The target was a DUF211 domain-containing protein from Nitrososphaerota.

Target sequence, numbered sequentially: MPEGSKIAISKIVFDILKPHIPPLVDFVTEIASVSGLEKVDATIVEVDADTDTVKLVVEGNDINLEKLKEVIKKTGAVIHSIDQVVAVKR

Starting nanobody, also numbered sequentially: QVQLVESGGGLAQAGGSLRLSCAASGRLSDDAFSAWFRQPPGKEREFVAAGNFAYGYTYYADSVKGRFTISRDNAKNTVYLQMNSLKPEDTAVYYCAALDGYYSGSERLYSYWGQGTQVTVSS

Predicted complex (target, then binder):
Amino acid sequence: MPEGSKIAISKIVFDILKPHIPPLVDFVTEIASVSGLEKVDATIVEVDADTDTVKLVVEGNDINLEKLKEVIKKTGAVIHSIDQVVAVKR
Amino acid sequence: QVQLVESGGGLAQAGGSLRLSCAASGRLSDDAFSAWFRQPPGKEREFVAAGNFAYGYTYYADSVKGRFTISRDNAKNTVYLQMNSLKPEDTAVYYCAALDGYYSGSERLYSYWGQGTQVTVSS
Repeated sequence: MPEGSKIAISKIVFDILKPHIPPLVDFVTEIASVSGLEKVDATIVEVDADTDTVKLVVEGNDINLEKLKEVIKKTGAVIHSIDQVVAVKR
Repeated sequence: QVQLVESGGGLAQAGGSLRLSCAASGRLSDDAFSAWFRQPPGKEREFVAAGNFAYGYTYYADSVKGRFTISRDNAKNTVYLQMNSLKPEDTAVYYCAALDGYYSGSERLYSYWGQGTQVTVSS
């Protein structure tokens, strides 16, 4: 196949609504278990009575978005929005 | 409309066991996220345990790990909290909660809450 026909997602930025539990470290650890990710960076940007709003940045060579969504859901968090996506041509 | 009702609370001695039940009056999705919270006397409500049983995921507060187990019986639409090796510090009103609906964009994660059941552990 021609090299120019391969498109991979290398970075995604999520806006996450997360319950206060599990703590951020455990949340990131669950996310980082997804194969193919090279970096997981999570920052709490707002704390409300029931939730944390988290900016979640993931980087990798060919990110599996559907698997990532699955892991986020299993921890009780929800994706409010996807704020950035970077695709690379290989 | 889903209503959650806790049962199984009561008086226990230290070292004893109790099993709490959380029955749903409507149907929750198989992937609903369930949780137990508790409010000790004079303290704020605190997290106890959570589970997403479609994914085999459970998470426990450090204070109850190894002693409490969250589980679900899908046939009865009921979530349980098995509480073993009870301590006086476990005395609280216990609440069950559920979140049903992924990607809702909701500002609130836990859509349904029970009214609570009292657990008292004597020394």

All structures and binding effects described here were computed rather than measured.

The first variant combined Tyr59Phe in the binder's CDR2 with Tyr102Phe in CDR3. Tyr59 lay against target Ile21, Pro22, Pro23 and Asp26, hydrogen-bonding to Asp26; Tyr102 touched target Lys73 and Val78 and hydrogen-bonded to the Lys69 backbone. The calculation was essentially indifferent to the pair, and the starting design remained the baseline. Phe59 kept the packing without the hydrogen bond, while Phe102 made no persistent contact, suggesting that neither hydroxyl was essential here.

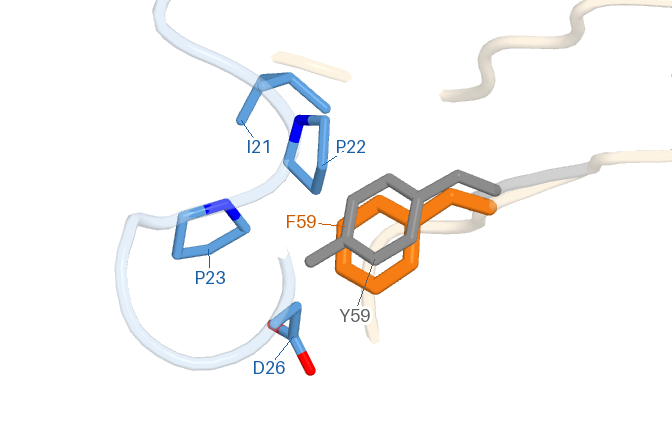
Tyr59Phe beside target Ile21, Pro22, Pro23 and Asp26, with the old side chain gray, the new one orange and target residues blue. Here and below, any dashes link polar atoms that lie close in one sampled model; a bond that most other predictions lack is treated as absent in the text.

Asn52Arg, Tyr102Trp and Tyr103Lys were tested together. Asn52, in CDR2, rested on target Lys74, Tyr102 on Lys73 and Val78, and Tyr103 on Lys69 and Ile79. The calculation disfavored the variant. No reliable binding arrangement emerged, possibly because positive charges had been added near target lysines.

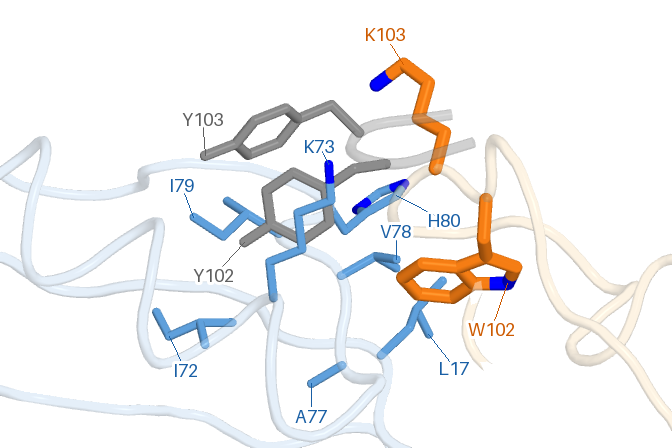
Tyr102Trp and Tyr103Lys, overlaid on the baseline pose, near target Lys73, Val78, Ile79 and His80.

Asn52Glu and Tyr103Leu replaced the residues touching target Lys74 and target Lys69 and Ile79, respectively. This pair was disfavored. Its placement on the target was uncertain, so the cause was unclear, but offering the lysines an opposite charge was not enough in this combination.

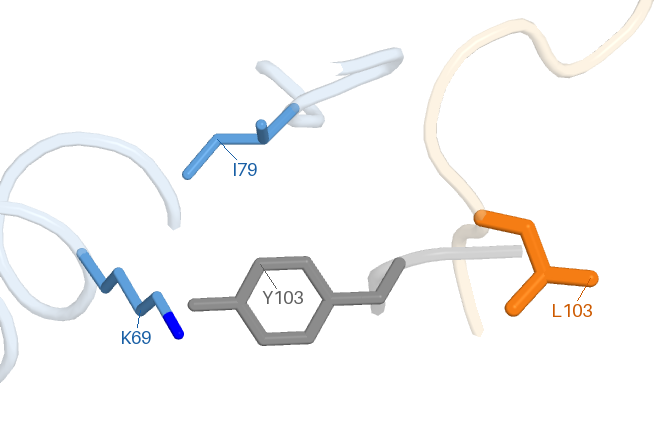
Tyr103Leu, overlaid on the baseline pose, with target Lys69 and Ile79.

Gly101Thr added a side chain at a CDR3 position that had no consistent target contact. The calculation favored it, and it became the baseline. Thr101 only grazed target Val78, which explained little; replacing a flexible glycine with a branched residue may have steadied the loop.

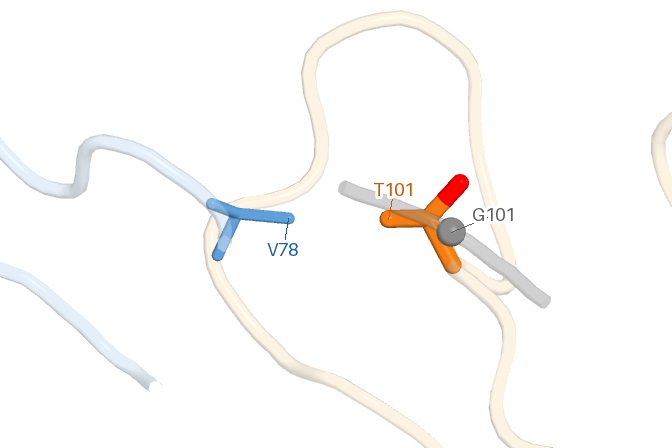
Gly101Thr near target Val78, with the previous binder overlaid on the new pose.

Tyr57Arg and Tyr59Leu removed two CDR2 rings. Tyr57 covered target Glu30, Lys74 and Thr75, and Tyr59 covered Ile21 through Pro23 and bonded to Asp26. The variant was strongly disfavored by the calculation. It could not be placed with confidence, plausibly because neither replacement offered the flat surface of an aromatic ring.

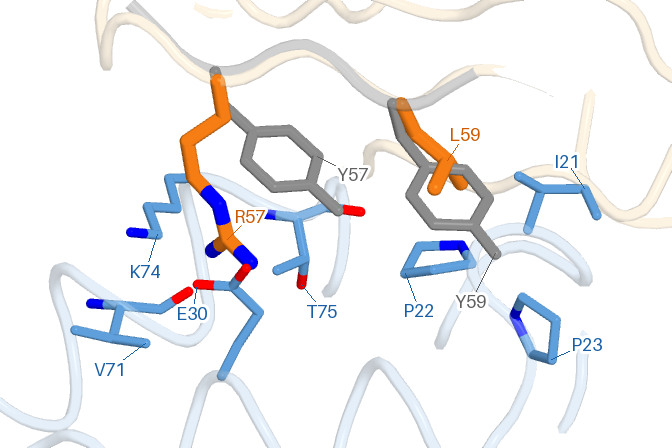
Tyr57Arg and Tyr59Leu, overlaid on the baseline pose, near target Ile21, Pro22, Pro23, Glu30, Lys74 and Thr75.

Asn52Arg was then tested alone. In this baseline, Asn52 touched target Lys74 and hydrogen-bonded to the Lys73 backbone. The calculation weighed heavily against the substitution and gave no dependable pose. A long, positive side chain probably suited neither the short reach to that backbone nor the neighboring lysines.

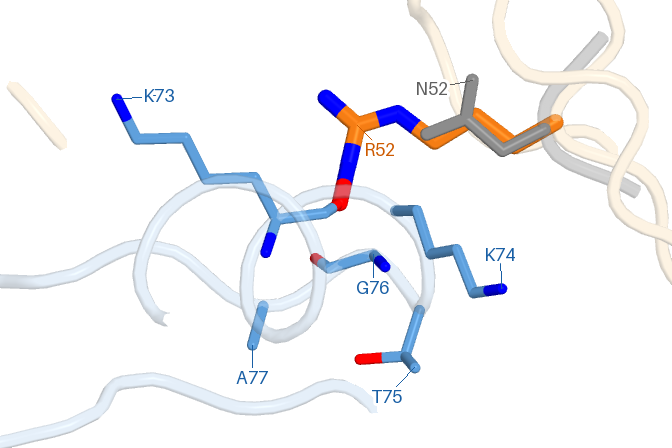
Asn52Arg beside target Lys73, Lys74, Thr75, Gly76 and Ala77.

Leu109Ile changed the branching of a CDR3 side chain that sat against target Leu17, Thr51 and Val78. The calculation disfavored it. Ile109 additionally reached target Lys18 and Pro19, but binder Phe33 lost target Pro19, and binder Asn52 and Tyr55 lost their interactions with target Lys73. The new shape may have shifted the binder at the expense of other loops.

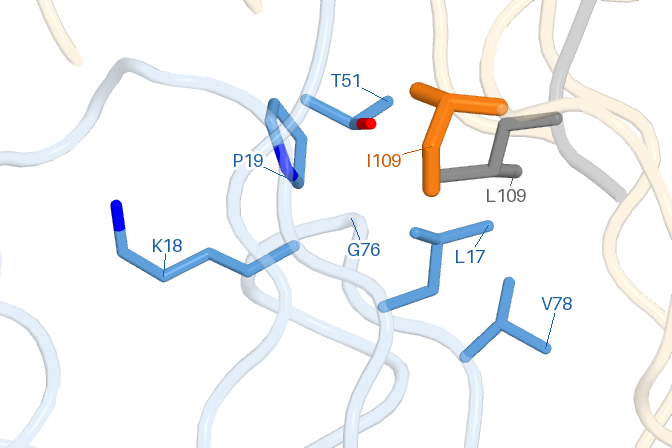
Leu109Ile among target Leu17, Lys18, Pro19, Thr51, Gly76 and Val78.

Phe33Tyr added a hydroxyl to the CDR1 ring that contacted target Pro19, Thr75 and Gly76. This substitution was strongly disfavored. The model gave no trustworthy complex; the snug, largely nonpolar site may have accommodated the extra polar group poorly.

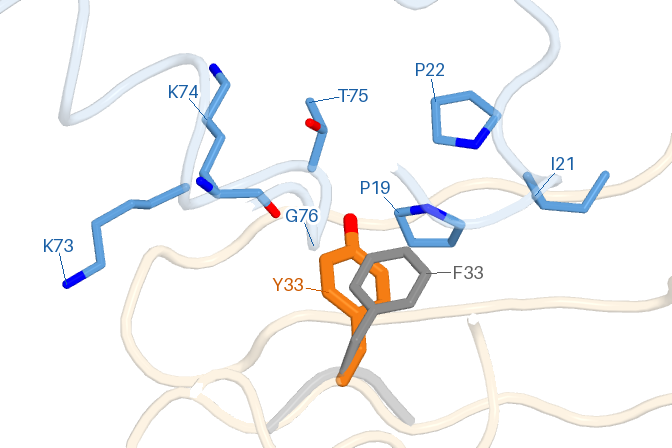
Phe33Tyr, overlaid on the baseline pose, near target Pro19, Ile21, Pro22, Thr75 and Gly76.

Tyr59Phe was next paired with Leu99Phe in CDR3. Tyr59 lay on target Ile21 through Pro23 and bonded to Asp26, while Leu99 touched target Pro19. The calculation strongly favored the pair, and both substitutions entered the baseline. The new rings kept the same packing partners, without the Asp26 hydrogen bond. Elsewhere, binder Asp31 and Thr101 settled against target Lys73 and Val78, respectively, and binder Glu107 gained a backbone hydrogen bond with target His80. A ring against Pro19 may have seated CDR3 better, although neither substitution was tested alone.

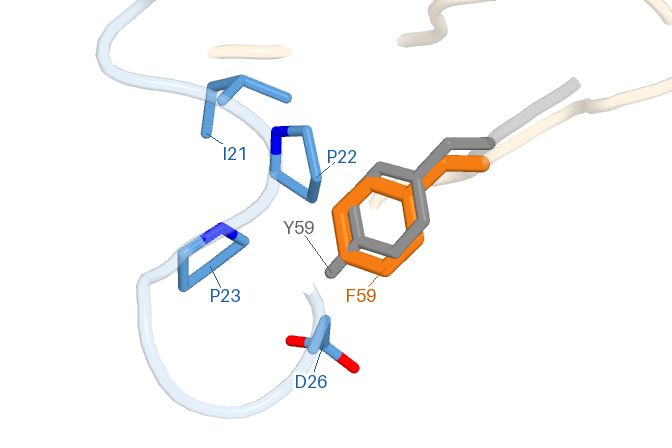
Tyr59Phe with target Ile21, Pro22, Pro23 and Asp26.

Another variant carried Tyr57Phe, Phe99Met and Thr101Lys. Tyr57 contacted target Glu30, Lys74 and Thr75, Phe99 contacted Pro19, and Thr101 contacted Val78. The combination was heavily disfavored. Those contacts persisted, and Met99 also reached target Asp50, but binder Asp31 lost its packing and salt bridge with target Lys73, and the bond to target His80 disappeared. Lys101 may have disturbed that ion pair, though the loss of the ring at 99 or the hydroxyl at 57 could also have mattered.

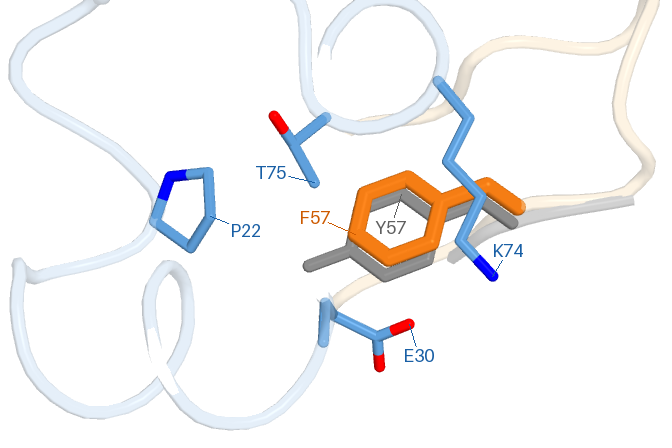
Tyr57Phe with target Pro22, Glu30, Lys74 and Thr75.

Leu109Ile was tested again on the newer baseline, where Leu109 touched target Leu17, Lys18 and Pro19. The calculation strongly disfavored it. Ile109 added target Thr51 and Val78, but binder Phe33 traded target Pro19 for Pro22, and binder Asp31 and Thr101 stopped packing against target Lys73 and Val78. As before, extra local contacts came with losses elsewhere, suggesting that leucine's shape fitted the whole interface better.

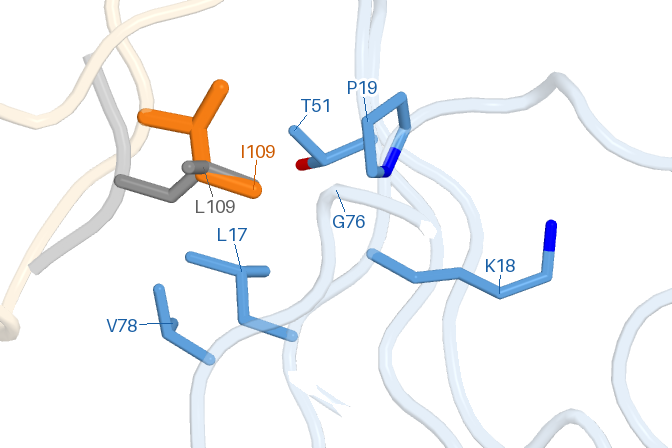
Leu109Ile beside target Leu17, Lys18, Pro19, Thr51, Gly76 and Val78.

Phe99Trp, Ser106Asn and Ser111Gln enlarged three CDR3 residues. Phe99 rested on target Pro19, Ser106 brushed Val78 and Ile79, and Ser111 touched and hydrogen-bonded to Asp50. The calculation came out strongly against the set. Trp99 and Gln111 preserved their predecessors' interactions, Asn106 only skimmed target His80, and binder Glu107 lost its backbone bond to His80. These modest changes did not explain so large a decline or identify the substitution responsible.

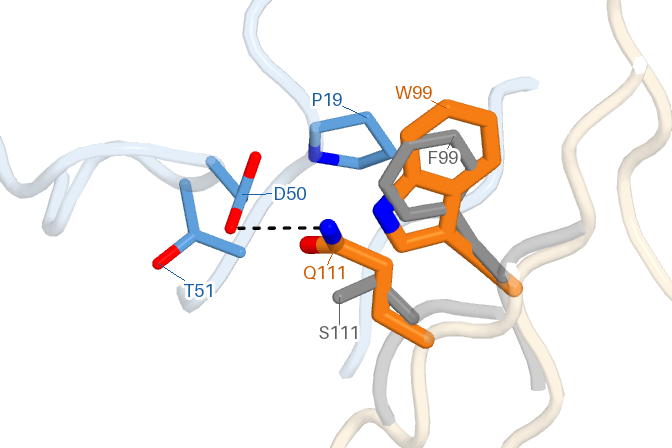
Phe99Trp and Ser111Gln with target Pro19, Asp50 and Thr51.

Phe99Trp was also combined with Phe59Tyr and Glu107Pro. Phe99 touched target Pro19, Phe59 lay along Ile21, Pro22, Pro23 and Asp26, and Glu107 made the backbone bond with His80. This variant was favored by the calculation, and all three substitutions were carried into the baseline. Trp99 retained target Pro19 and hydrogen-bonded to the Asp50 backbone, while Tyr59 gave up Ile21 but restored the Asp26 bond. Pro107 lost the His80 bond and lightly touched target Leu17, Val78, Ile79 and His80. The added hydrogen bonds and a stiffer loop could each have contributed. Trp99 was evidently compatible with this site, which cast suspicion on Asn106 or Gln111 in the preceding variant.

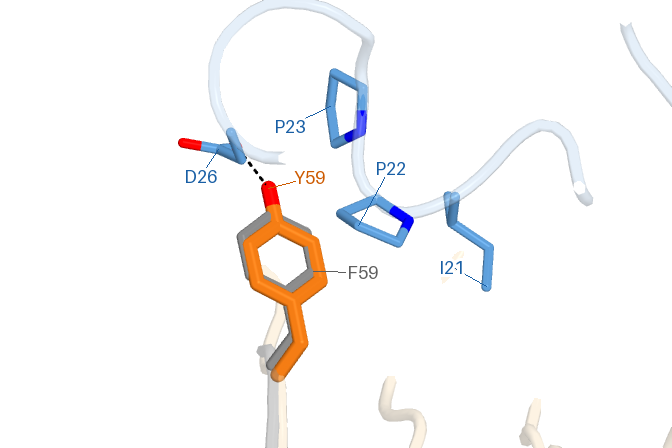
Phe59Tyr with target Ile21, Pro22, Pro23 and Asp26.

Tyr59Gln put a flexible amide in place of the ring that covered target Pro22 and Pro23 and bonded to Asp26. The calculation strongly disfavored the substitution. Gln59 held only Pro22, and binder Tyr57 lost target Glu30. Since phenylalanine had been tolerated at 59, the ring's packing against the prolines probably mattered more than hydrogen bonding.

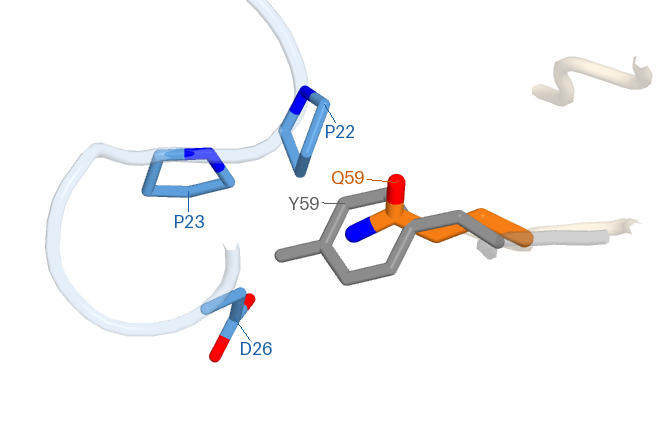
Tyr59Gln with target Pro22, Pro23 and Asp26.

Phe33Tyr was revisited together with Pro107Gly. Phe33 now contacted target Pro19, Ile21, Thr75 and Gly76, and Pro107 brushed Leu17, Val78, Ile79 and His80. The pair was disfavored. Tyr33 kept its packing and gained a hydrogen bond to the target Ile21 backbone, while Gly107 grazed only Leu17 and His80. The new bond may not have repaid the cost of burying a hydroxyl, and glycine may have loosened CDR3.

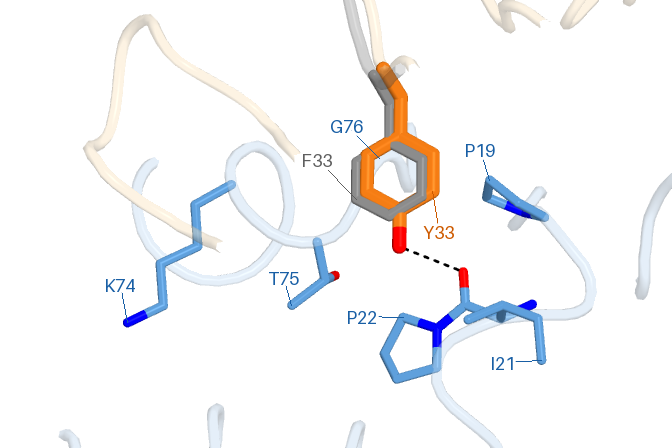
Phe33Tyr with target Pro19, Ile21, Pro22, Lys74, Thr75 and Gly76.

Tyr59Glu and Pro107Arg introduced charges at the ring over target Pro22, Pro23 and Asp26 and at the proline lightly touching target Leu17 and Val78 through His80. The calculation heavily disfavored this variant. Glu59 lost the packing and sat near the similarly charged Asp26, Arg107 only skimmed Leu17 and His80, and binder Tyr57 again lost target Glu30. Repulsion probably compounded the loss of the ring, though the share due to Arg107 was unknown.

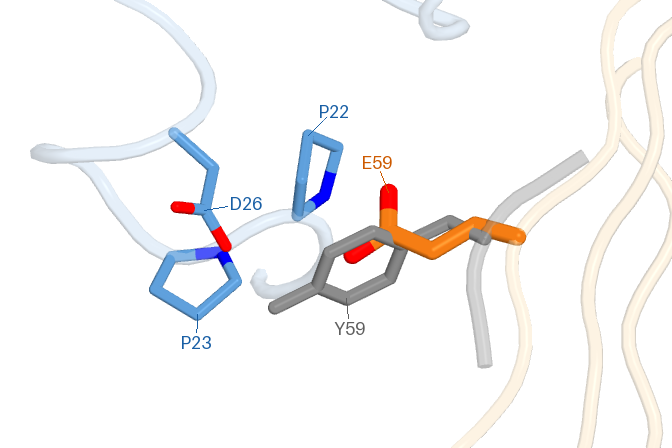
Tyr59Glu with target Pro22, Pro23 and Asp26.

Asp31Glu, Tyr55Gln and Tyr57Glu altered CDR1 and CDR2 together. Asp31 formed the salt bridge with target Lys73, Tyr55 lay against Glu70, Lys73 and Lys74, and Tyr57 against Glu30, Lys74 and Thr75. These substitutions were strongly disfavored. The binder's position was unresolved. Removing both rings probably cost packing along the target's lysine side chains, and Glu57 may have been repelled by target Glu30.

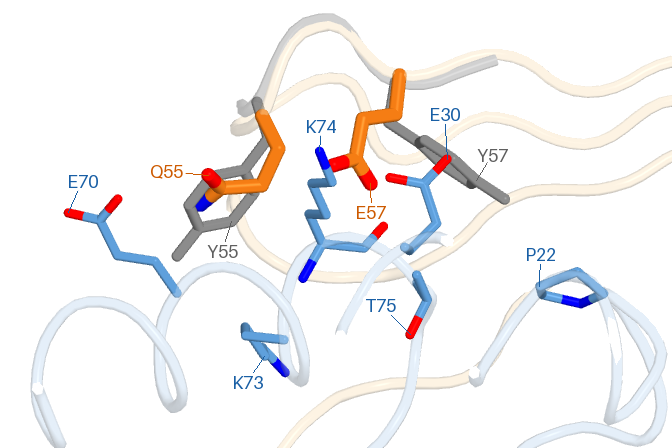
Tyr57Glu and Tyr55Gln, overlaid on the baseline pose, near target Glu30, Glu70, Lys73, Lys74 and Thr75.

Asn52Arg was combined with Tyr55Gly and Trp99Ser. Asn52 bonded to the target Lys73 backbone and touched Lys74, Tyr55 covered Glu70, Lys73 and Lys74, and Trp99 engaged Pro19 and the Asp50 backbone. The calculation strongly disfavored the variant, and no credible pose was obtained. Arg52 had already been detrimental alone, so the cost of removing the two rings could not be separated.

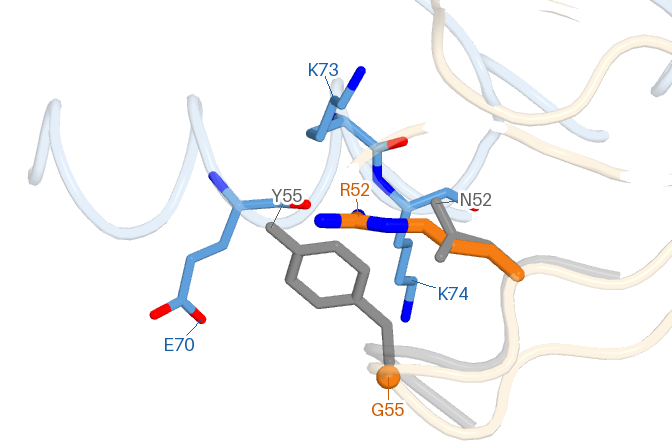
Asn52Arg and Tyr55Gly, overlaid on the baseline pose, with target Glu70, Lys73 and Lys74.

The best design overall differed from the start by Leu99Trp, Gly101Thr and Glu107Pro, with Tyr59 restored. The calculation strongly favored it over the starting nanobody and modelled its interface with confidence.

Final sequence: QVQLVESGGGLAQAGGSLRLSCAASGRLSDDAFSAWFRQPPGKEREFVAAGNFAYGYTYYADSVKGRFTISRDNAKNTVYLQMNSLKPEDTAVYYCAAWDTYYSGSPRLYSYWGQGTQVTVSS

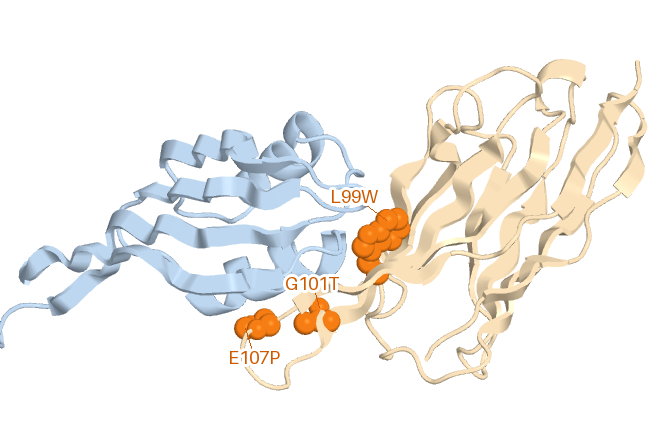
The final complex, with the target pale blue, the binder pale orange and side chains that differ from the start as orange spheres.

Taken together, the predictions favored aromatic rings around the target's proline-rich loop. Binder position 33 suited phenylalanine against target Pro19, Ile21, Thr75 and Gly76, with framework Phe37 and Phe47 also covering Ile21. Position 59 suited tyrosine or phenylalanine over target Pro22 and Pro23, and the leading designs placed phenylalanine or tryptophan at 99 against target Pro19. Leucine was preferred at 109, beside target Leu17, Pro19 and Val78.

Along the target helix bearing Lys73 and Lys74, the favored design kept binder Asp31 for a salt bridge, the short Asn52 for a backbone hydrogen bond, and Tyr55 and Tyr57 for packing. Threonine was preferred to glycine at 101, and in the final model it touched target Val78 and hydrogen-bonded to Lys73. Binder Ser111 and framework Trp113 bonded to target Asp50, and binder Ser106 rested on target His80. Pro107 accompanied these contacts, although its own contribution was never isolated.

The predictions argued against arginine at binder position 52, isoleucine at 109, tyrosine at 33 and nonaromatic residues at 59. With less certainty, because those substitutions came in groups, they also discouraged removing the rings at 55 and 57, adding positive charge near the target's lysines, and placing acids near target Asp26 or Glu30. An added contact was not favored when it came at the expense of the packing and hydrogen bonds made by the other loops.